A binder for this site on Oxalobacter glutamate racemase had to cope with mixed chemistry: leucines lying among charged side chains on the helices, beside a strand with exposed backbone groups. Covering such a surface means displacing water from polar and nonpolar atoms alike.

Target sequence: MNHTERPIGIFDSGIGGLSVLRHIREQLPDENLRYFADSGFAPYGEKPEELVIRRSMEIAHCLFSYDCKALVVACNTATAAAVHLLREKHPNIPIVGIEPGLKPAAAITRSKTVGVMATERTLQSSKFRKLHELLSRETGVRFIMQACPGLADLVEKNERHSAHAAALVRRYTLPLLEQNADTIVLGCTHYPFLQGAIENTLSESATETVNIIDTAIPVTRQLIRLLDQYNLKQTTATPESGVHALTTGDAGLLADQFEQLLHIRPDITPMKREFLPDSPERKT

Starting minibinder, 87 residues: MTEEERELERMAYELIRELQEEFGLTREEIREIAAEATNQDSFYDLIRIKLRQKGSNSNPARLLRQLGDNAELVLLMVHFIFEFYER

Modelled complex:
């Protein structure tokens, strides 16, 4: 088998990783992409770290059984908990995790004011606070933290085009503009699916160009760099090119989400719950 | 500078020393990696790429794992050392 034809494995706890998958698919259209949605046990941010590690390792094992040439951990919690262990176990395979987005935003802002749209849980994290406080002190950038309750749910429910979604996006975006943010970080993988509504608000209210940092873009850029360095990039379409998905959740729901968000209908393999390393009957 | 930030700086200088002594990276190579890296993952990947270019299969994953919960902050401090403290 030609090593460039081997699949790229991608996993997330749920559907937020579809924003990463979408960008990878757009930039690497000839690749064979295997997406694992661990929807049966989402969200990871509320699980013990040991469970997140076990699930990440088992999902990676599953993806590597398809002879994957690279792995993308499209989940912040799984990246933080497990990516170093995955690299130790698979030292010759490129493994990419999700980028936090604050450092790139600090590098491109001209107003020195960056809005950060994120979940309340992310903003309350002491690690996240220490990161932006250190960046702010060293770069002079002011980070305005904007919690965005309800936005991720609107994407999950396919309500991203609704008047309610537009109203919430406006509610969360306008305070950033009023404080002269020239850069907005989308600090949740769901929020790129609302970028149209965000851009509408900006076109109505901003007097200057506002940069939007989508976390999927830097992840994809790093993946492409590694594929090039390892001579693994597929540049010619094959019958295997495209998206193939696996889920521990409802396959029908995931199929609907693929159609609504990415406008494709990939083959979806439902995974049995006992595949999971931390089932109730094996709890230790 | 807070006590926590002084500890991050100390850990960052120690990481730089370890990368030089154990993995044979020059300070300029580490500076370039730190400037391009956007997180712990990209930092690791860029080190691996540089080591392969030098003919080494050495794996820095243990060093990065030893940073624990502070890993992202320490790596950011490495960048600031080169960008602001020593430039």
């Amino acid at each position: 088998m030609n090593h460039t034809e081997r699949p790229i494995g991608i996993f997330d706890s749920g559907i937020g990783g579809l924003s990463v998958l979408r960008h990878i698919r757009e930039q690497l259209p000839d690749e064979n992409l295997r997406y694992f949605a661990d929807s049966g046990f989402a969200p990871y941010g509320e699980k013990p770290e040991e469970l997140v590690i076990r699930r990440s390792m088992e999902i990676a094992h599953c993806l590597f059984s398809y002879d994957c040439k690279a792995l993308v951990v499209a989940c912040n919690t799984a990246t933080a908990a497990a990516v170093h262990l995955l690299r130790e176990k698979h030292p010759n395979i490129p493994i990419v995790g999700i980028e936090p987005g604050l450092k790139p935003a600090a590098a491109i802002t001209r107003s020195k004011t960056v809005g950060v749209m994120a979940t309340e849980r992310t903003l309350q994290s002491s690690k996240f606070r220490k990161l932006h406080e250190l960046l702010s002190r060293e770069t002079g950038v002011r980070f305005i933290m904007q919690a965005c309750p309800g936005l991720a749910d609107l994407v999950e429910k396919n309500e991203r085009h609704s008047a309610h979604a537009a109203a919430l996006v406006r509610r969360y975006t306008l305070p950033l503009l009023e404080q002269n943010a020239d850069t907005i970080v989308l600090g949740c993988t769901h929020y790129p699916f609302l970028q149209g509504a965000i851009e509408n608000t900006l076109s109505e209210s901003a007097t200057e160009t506002v940069n939007i940092i989508d976390t999927a873009i830097p992840v994809t850029r790093q993946l492409i760099r590694l594929l090039d360095q390892y001579n693994l990039k597929q540049t010619t379409a094959t019958p295997e090119s495209g998206v193939h998905a696996l889920t521990t959740g409802d396959a029908g729901l995931l199929a609907d989400q693929f159609e609504q968000l990415l406008h494709i209908r990939p083959d979806i393999t439902p995974m049995k719950r006992e595949f999971l390393p931390d089932s109730p009957e094996r709890k230790t | 500078m807070t006590e926590e930030e002084r500890e991050l700086e100390r850990m960052a200088y120690e990481l730089i020393r370890e990368l030089q002594e154990e993995f044979g990276l020059t300070r300029e190579e580490i500076r370039e990696i730190a400037a391009e890296a956007t997180n712990q993952d990209s930092f690791y990947d860029l080190i691996r790429i540089k080591l392969r270019q030098k003919g080494s299969n050495s794996n820095p994953a243990r060093l990065l794992r030893q940073l624990g919960d502070n890993a992202e902050l320490v790596l950011l401090m490495v960048h600031f050392i080169f960008e602001f403290y020593e430039r």

All structures and binding outcomes here came from computational prediction, and none was measured.

Round 1 made the replacement I49Q and gave a predicted loss against the starting design. I49, on the binder's third helix, had rested against target L226 and Q229. The variant could not be placed reliably, so its contacts were unknown, but a polar amide was probably a poorer neighbor for the leucine than a branched hydrocarbon.

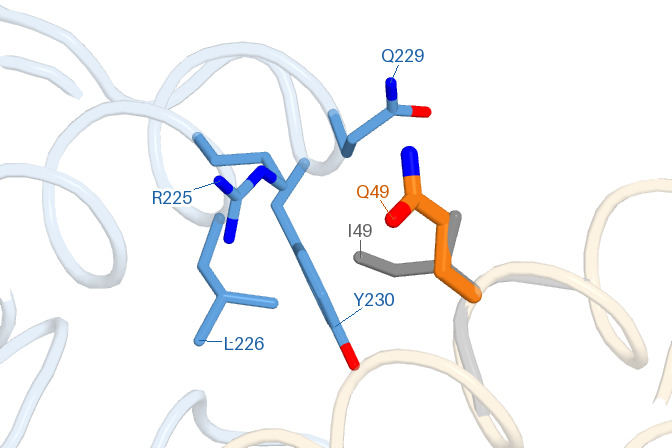
I49Q overlaid on the earlier design's pose near target R225, L226, Q229 and Y230, with the old side chain gray, the new one orange and target residues blue. Here and below, any dashes link polar atoms that lie close in one sampled model; the text goes by what most predictions agree on, which may be fewer bonds.

A34R, in round 2, also brought a predicted loss. The backbone of A34, on the binder's second helix, had hydrogen-bonded to target K103. Arginine has the same backbone, so its bulk or its positive charge near the lysine may have been responsible, though there was no trustworthy pose to check.

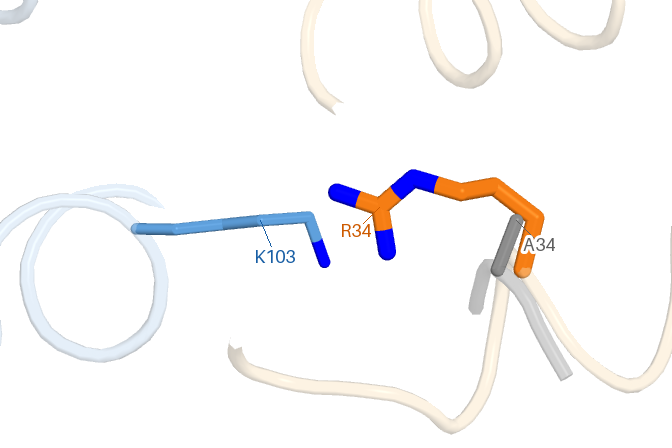
A34R beside target K103.

Round 3 tried L73D, and the result was a predicted loss. On the binder's fifth helix, L73 had lain against target K130, L131 and L134. The variant's position was uncertain, but aspartate is short and costly to strip of water, which plausibly made it a poor cover for those leucines.

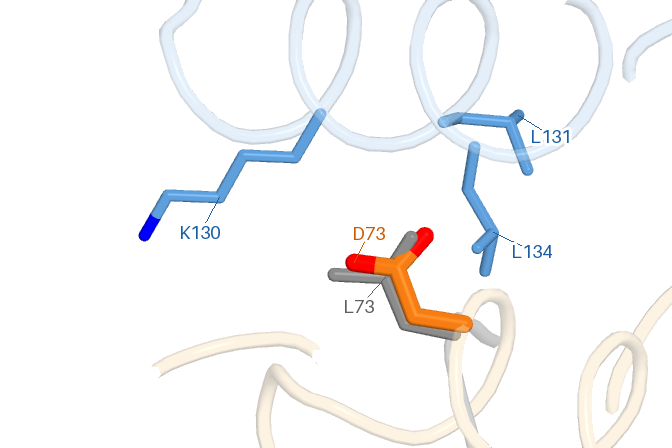
L73D overlaid on the earlier design's pose, with target K130, L131 and L134.

In round 4, L64F produced a predicted gain and became the running best. Neither leucine nor phenylalanine at this position on the binder's fourth helix touched the target consistently, so the contacts did not explain the result. The larger ring may have improved the binder's own packing.

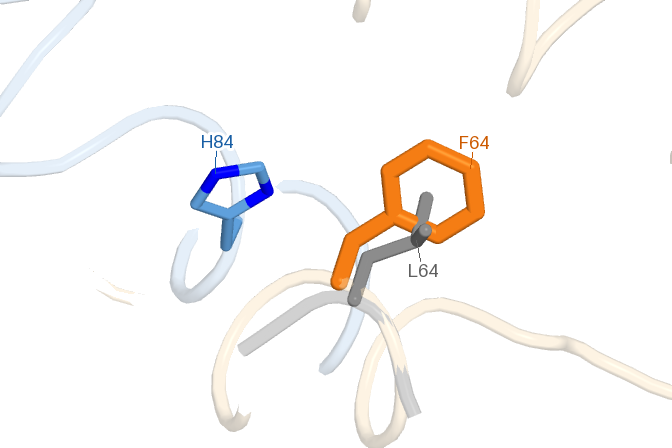
L64F with target H84.

Round 5 combined S56D/F80L for a predicted loss against the L64F design. Binder S56, in a loop, had no lasting target partner, whereas F80 on the fifth helix had spanned target L134, L135, E138 and T139. Removal of the ring was the more obvious suspect, but the paired replacements and the lack of a dependable pose left the cause open.

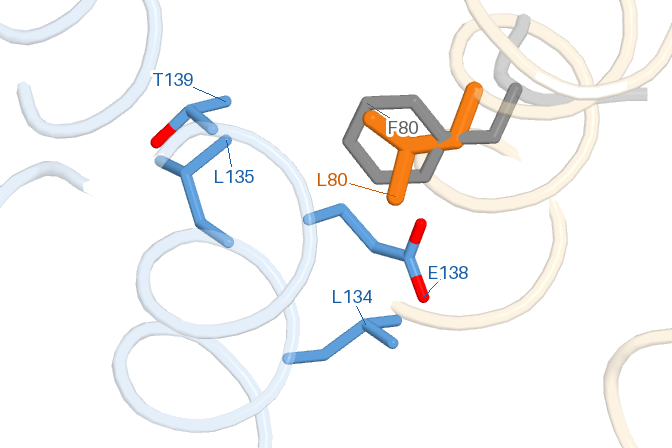
F80L among target L134, L135, E138 and T139.

D41N left predicted binding about level in round 6 and was not kept. D41, on the binder's third helix, had formed a salt bridge with target R87 and a hydrogen bond to the G97 backbone. Asparagine stayed against G97 and hydrogen-bonded to target R87 and E99, while binder R65 lost touch with target H84. The neutral bonds apparently made up for the ion pair.

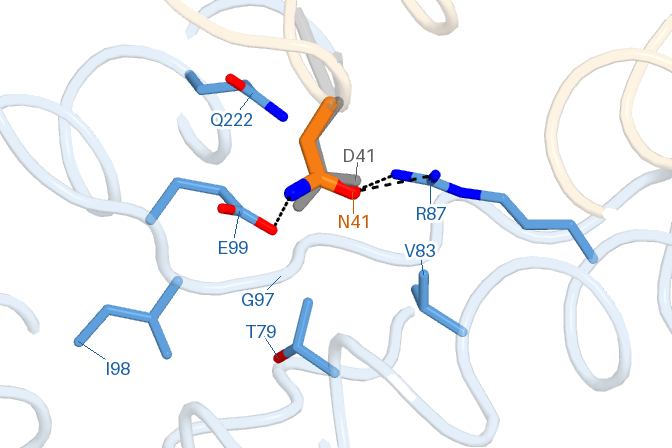
D41N with nearby target residues, including R87, G97 and E99.

Round 7 introduced L76Y, a predicted loss. L76, on the binder's fifth helix, had nestled against target K103, L134 and L135, and tyrosine exchanged L134 for L131. Binder E72 also reached L131, but binder D41, A61 and R65 lost their packing against target G97, R87 and H84, respectively. Such scattered changes suggested that the larger side chain shifted how the binder sat.

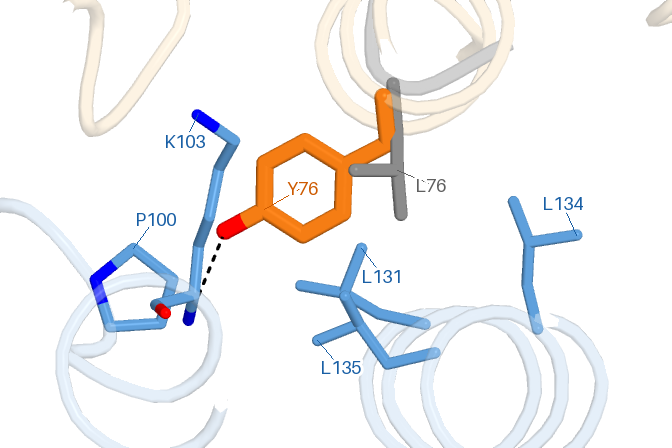
L76Y with target P100, K103, L131, L134 and L135.

With F80M, round 8 saw a large predicted loss. No reliable pose showed what became of the contacts with target L134, L135, E138 and T139. This time the replacement stood alone, and a reasonable inference was that flexible, uncharged methionine neither matched the ring's broad surface nor offered anything in its place.

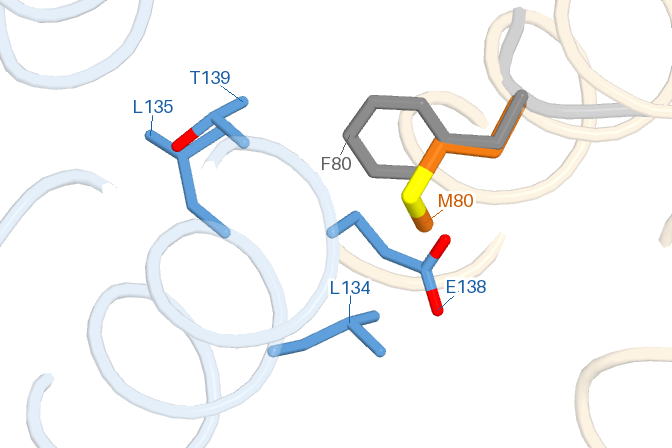
F80M beside target L134, L135, E138 and T139.

Round 9 paired N39M/Y44E, with little predicted change, and neither was carried forward. In the loop before the binder's third helix, N39 had touched target E99, and methionine reached P100 as well. Binder Y44 had leaned on target R87; glutamate kept that contact, adding a salt bridge to it and a hydrogen bond to target H84. Binder N59 also met target P91. These additions may have been offset elsewhere, since binder D45 lost its hydrogen bond to target Q222, and binder R65 and L73 no longer packed against target E88 and L134.

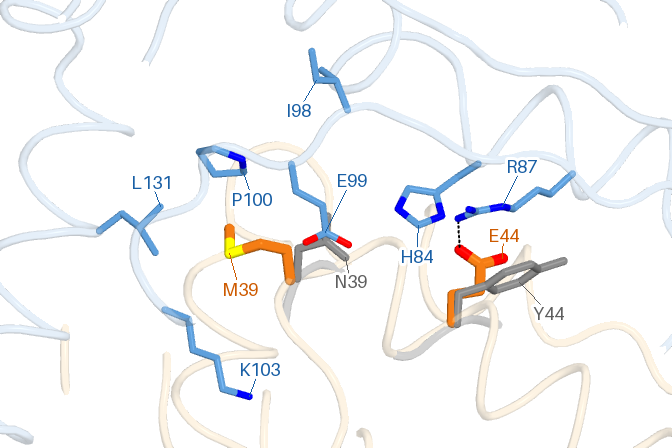
N39M/Y44E with target residues including H84, R87, E99 and P100.

I49E followed in round 10 and registered a predicted loss. In the running best, isoleucine lay against target R225, L226 and Q229. Glutamate made a salt bridge to R225 and a hydrogen bond to Q229, but gave up L226. Together with I49Q, this suggested that nonpolar cover for that leucine was worth more than polar bonds to its neighbors.

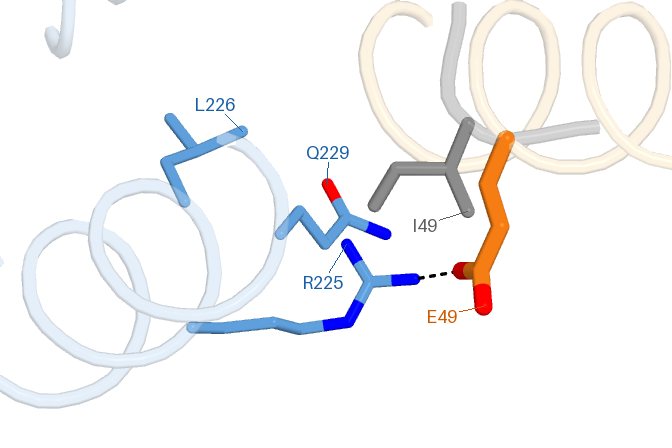
I49E with target R225, L226 and Q229.

Round 11 tested D45L, which was roughly neutral in the prediction and was set aside. D45, on the binder's third helix, had paired with target R87, hydrogen-bonded to Q222 and touched Q222 and L226. Leucine simply fitted against target R87, V96, Q222 and L226, while binder D41 and L76 lost packing with target R87 and K103. Nonpolar contact seemed a fair trade for the charged group here.

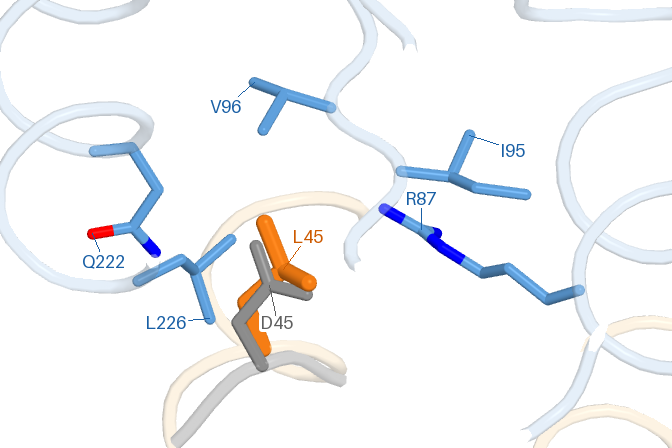
D45L among target R87, I95, V96, Q222 and L226.

Round 12 tested D45N, which gave a large predicted gain and joined L64F in the running best. Asparagine gave up the salt bridge to target R87 and the hydrogen bond to Q222, stayed against Q222 and L226, and hydrogen-bonded to the backbone of target I95. Binder D41 traded packing against target R87 for V96, and binder N57 gained a hydrogen bond to target N92. Unlike aspartate or leucine, asparagine has a side chain that can donate a hydrogen bond to a backbone carbonyl. That match to the target's strand could explain why it helped when merely removing the charge with leucine had not.

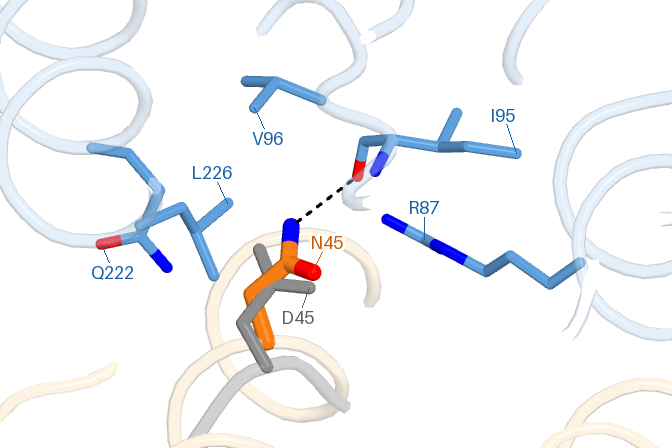
D45N among target R87, I95, V96, Q222 and L226.

In round 13, A37G led to a predicted loss. This binder loop residue kept its backbone hydrogen bond to target K103, so the contacts offered no explanation. Glycine may have loosened the loop at a point where alanine steadied it.

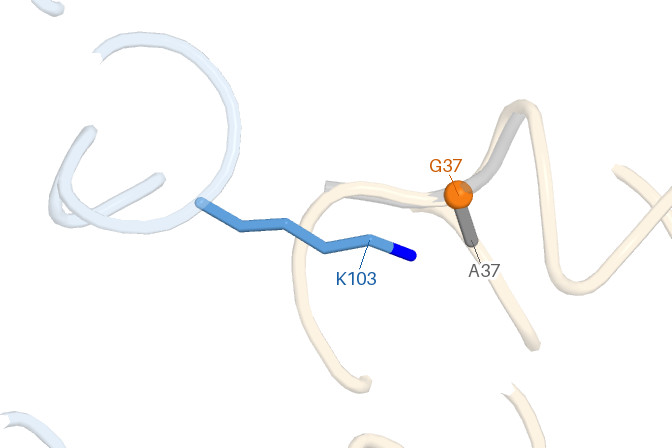
A37G beside target K103.

Round 14 brought A35R/N39G and a predicted gain, so both entered the running best. Binder position 35 only grazed target K103, before and after. N39 had by then been hydrogen-bonding to the target's I98 backbone and touching E99 and P100, whereas glycine bonded to E99 through its own backbone. The backbones of binder D41 and S42 also gained hydrogen bonds to E99, and D41 settled against it. Removing the side chain may have let the start of the third helix cradle the carboxylate, although neither replacement was tested alone.

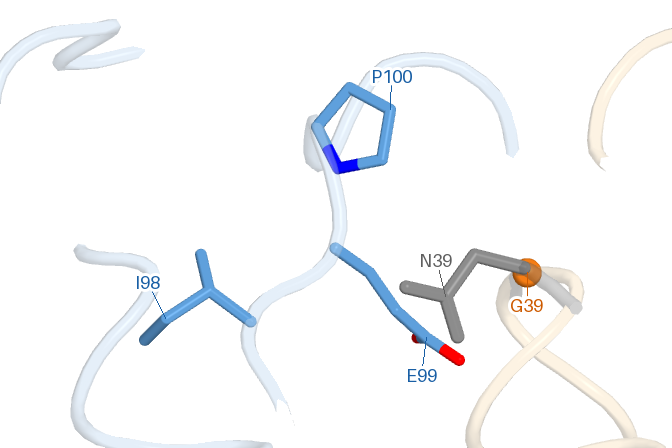
N39G with target I98, E99 and P100.

E36K/G39S made no appreciable predicted difference in round 15, and the running best stood. Binder E36 had formed a salt bridge with target R225, and lysine put a like charge there instead. Serine touched and hydrogen-bonded to target E99, and the backbone of binder R35 gained a bond to target K103. Binder D41 lost its backbone bond and packing with E99 but also escaped that residue's negative charge, so the effects may have cancelled.

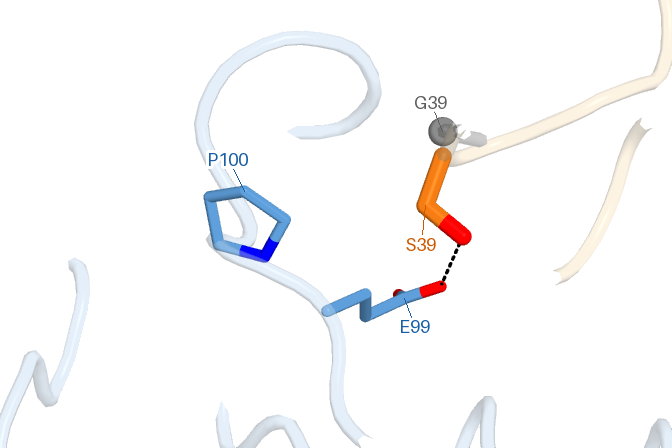
G39S beside target E99 and P100.

In round 16, S42N/F80R came out about even in predicted binding and was not adopted. Binder position 42 kept its backbone bond to target E99, while its side-chain bond moved from E99 to target Q222. Arginine at binder position 80 gave up the ring's contacts with target L134, L135 and T139, but stayed against E138 and formed a salt bridge with it, despite the nearby positive charge of target R137. Among other shifts, binder N70 bonded to target K127, binder D69 moved clear of the similarly charged target E49, and binder L73 left target L134. The salt bridge may have supplied compensation that methionine could not, though S42N and the replacements accumulated since round 8 clouded that comparison.

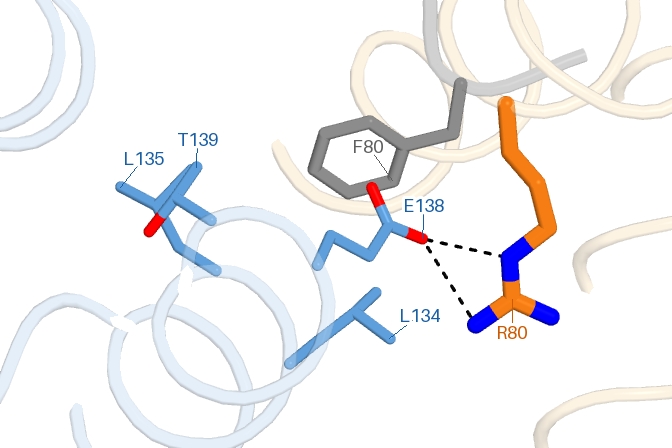
F80R with target L134, L135, E138 and T139.

The overall best was the round 14 design, carrying A35R/N39G/D45N/L64F. It showed a large predicted gain over the start, and its interface was modelled with confidence.

Final sequence: MTEEERELERMAYELIRELQEEFGLTREEIREIAREATGQDSFYNLIRIKLRQKGSNSNPARLFRQLGDNAELVLLMVHFIFEFYER

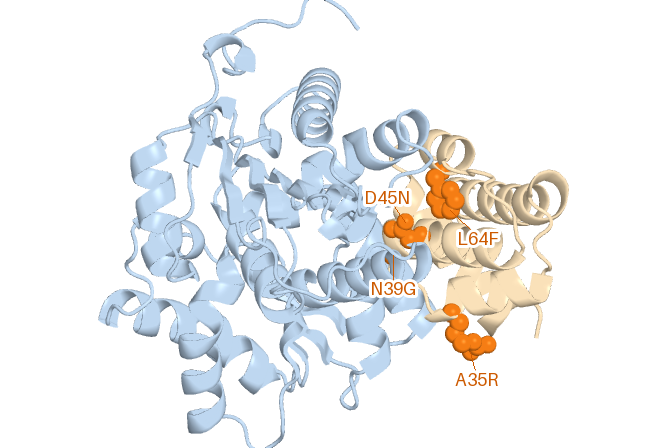
The whole final complex, with the target pale blue, the binder pale orange and the replacements A35R/N39G/D45N/L64F as orange spheres.

Taken together, the predictions favored a binder with hydrogen bonds along the target's strand and adjoining loop, and nonpolar cover over its helical leucines. The clearest preference was asparagine at binder position 45, facing the target's I95 backbone. Binder position 41 accepted aspartate or asparagine near target R87, and the backbones of binder G39, D41 and S42 held target E99, with glycine favored as part of a pair with R35. Alanine was preferred to arginine at binder position 34 and to glycine at 37, both beside target K103. Phenylalanine was preferred at 64, where it touched target H84 in the final model.

For the nonpolar patches, the predictions favored binder I49 over target L226, and binder L73, L76 and F80 across target L131, L134 and L135. They disfavored glutamine or glutamate at 49, aspartate at 73, bulky tyrosine at 76 and especially methionine at 80, where arginine was tolerated alongside S42N. Salt bridges alone were a poor guide: I49E added one with a predicted loss, while D45N gave one up with a large predicted gain.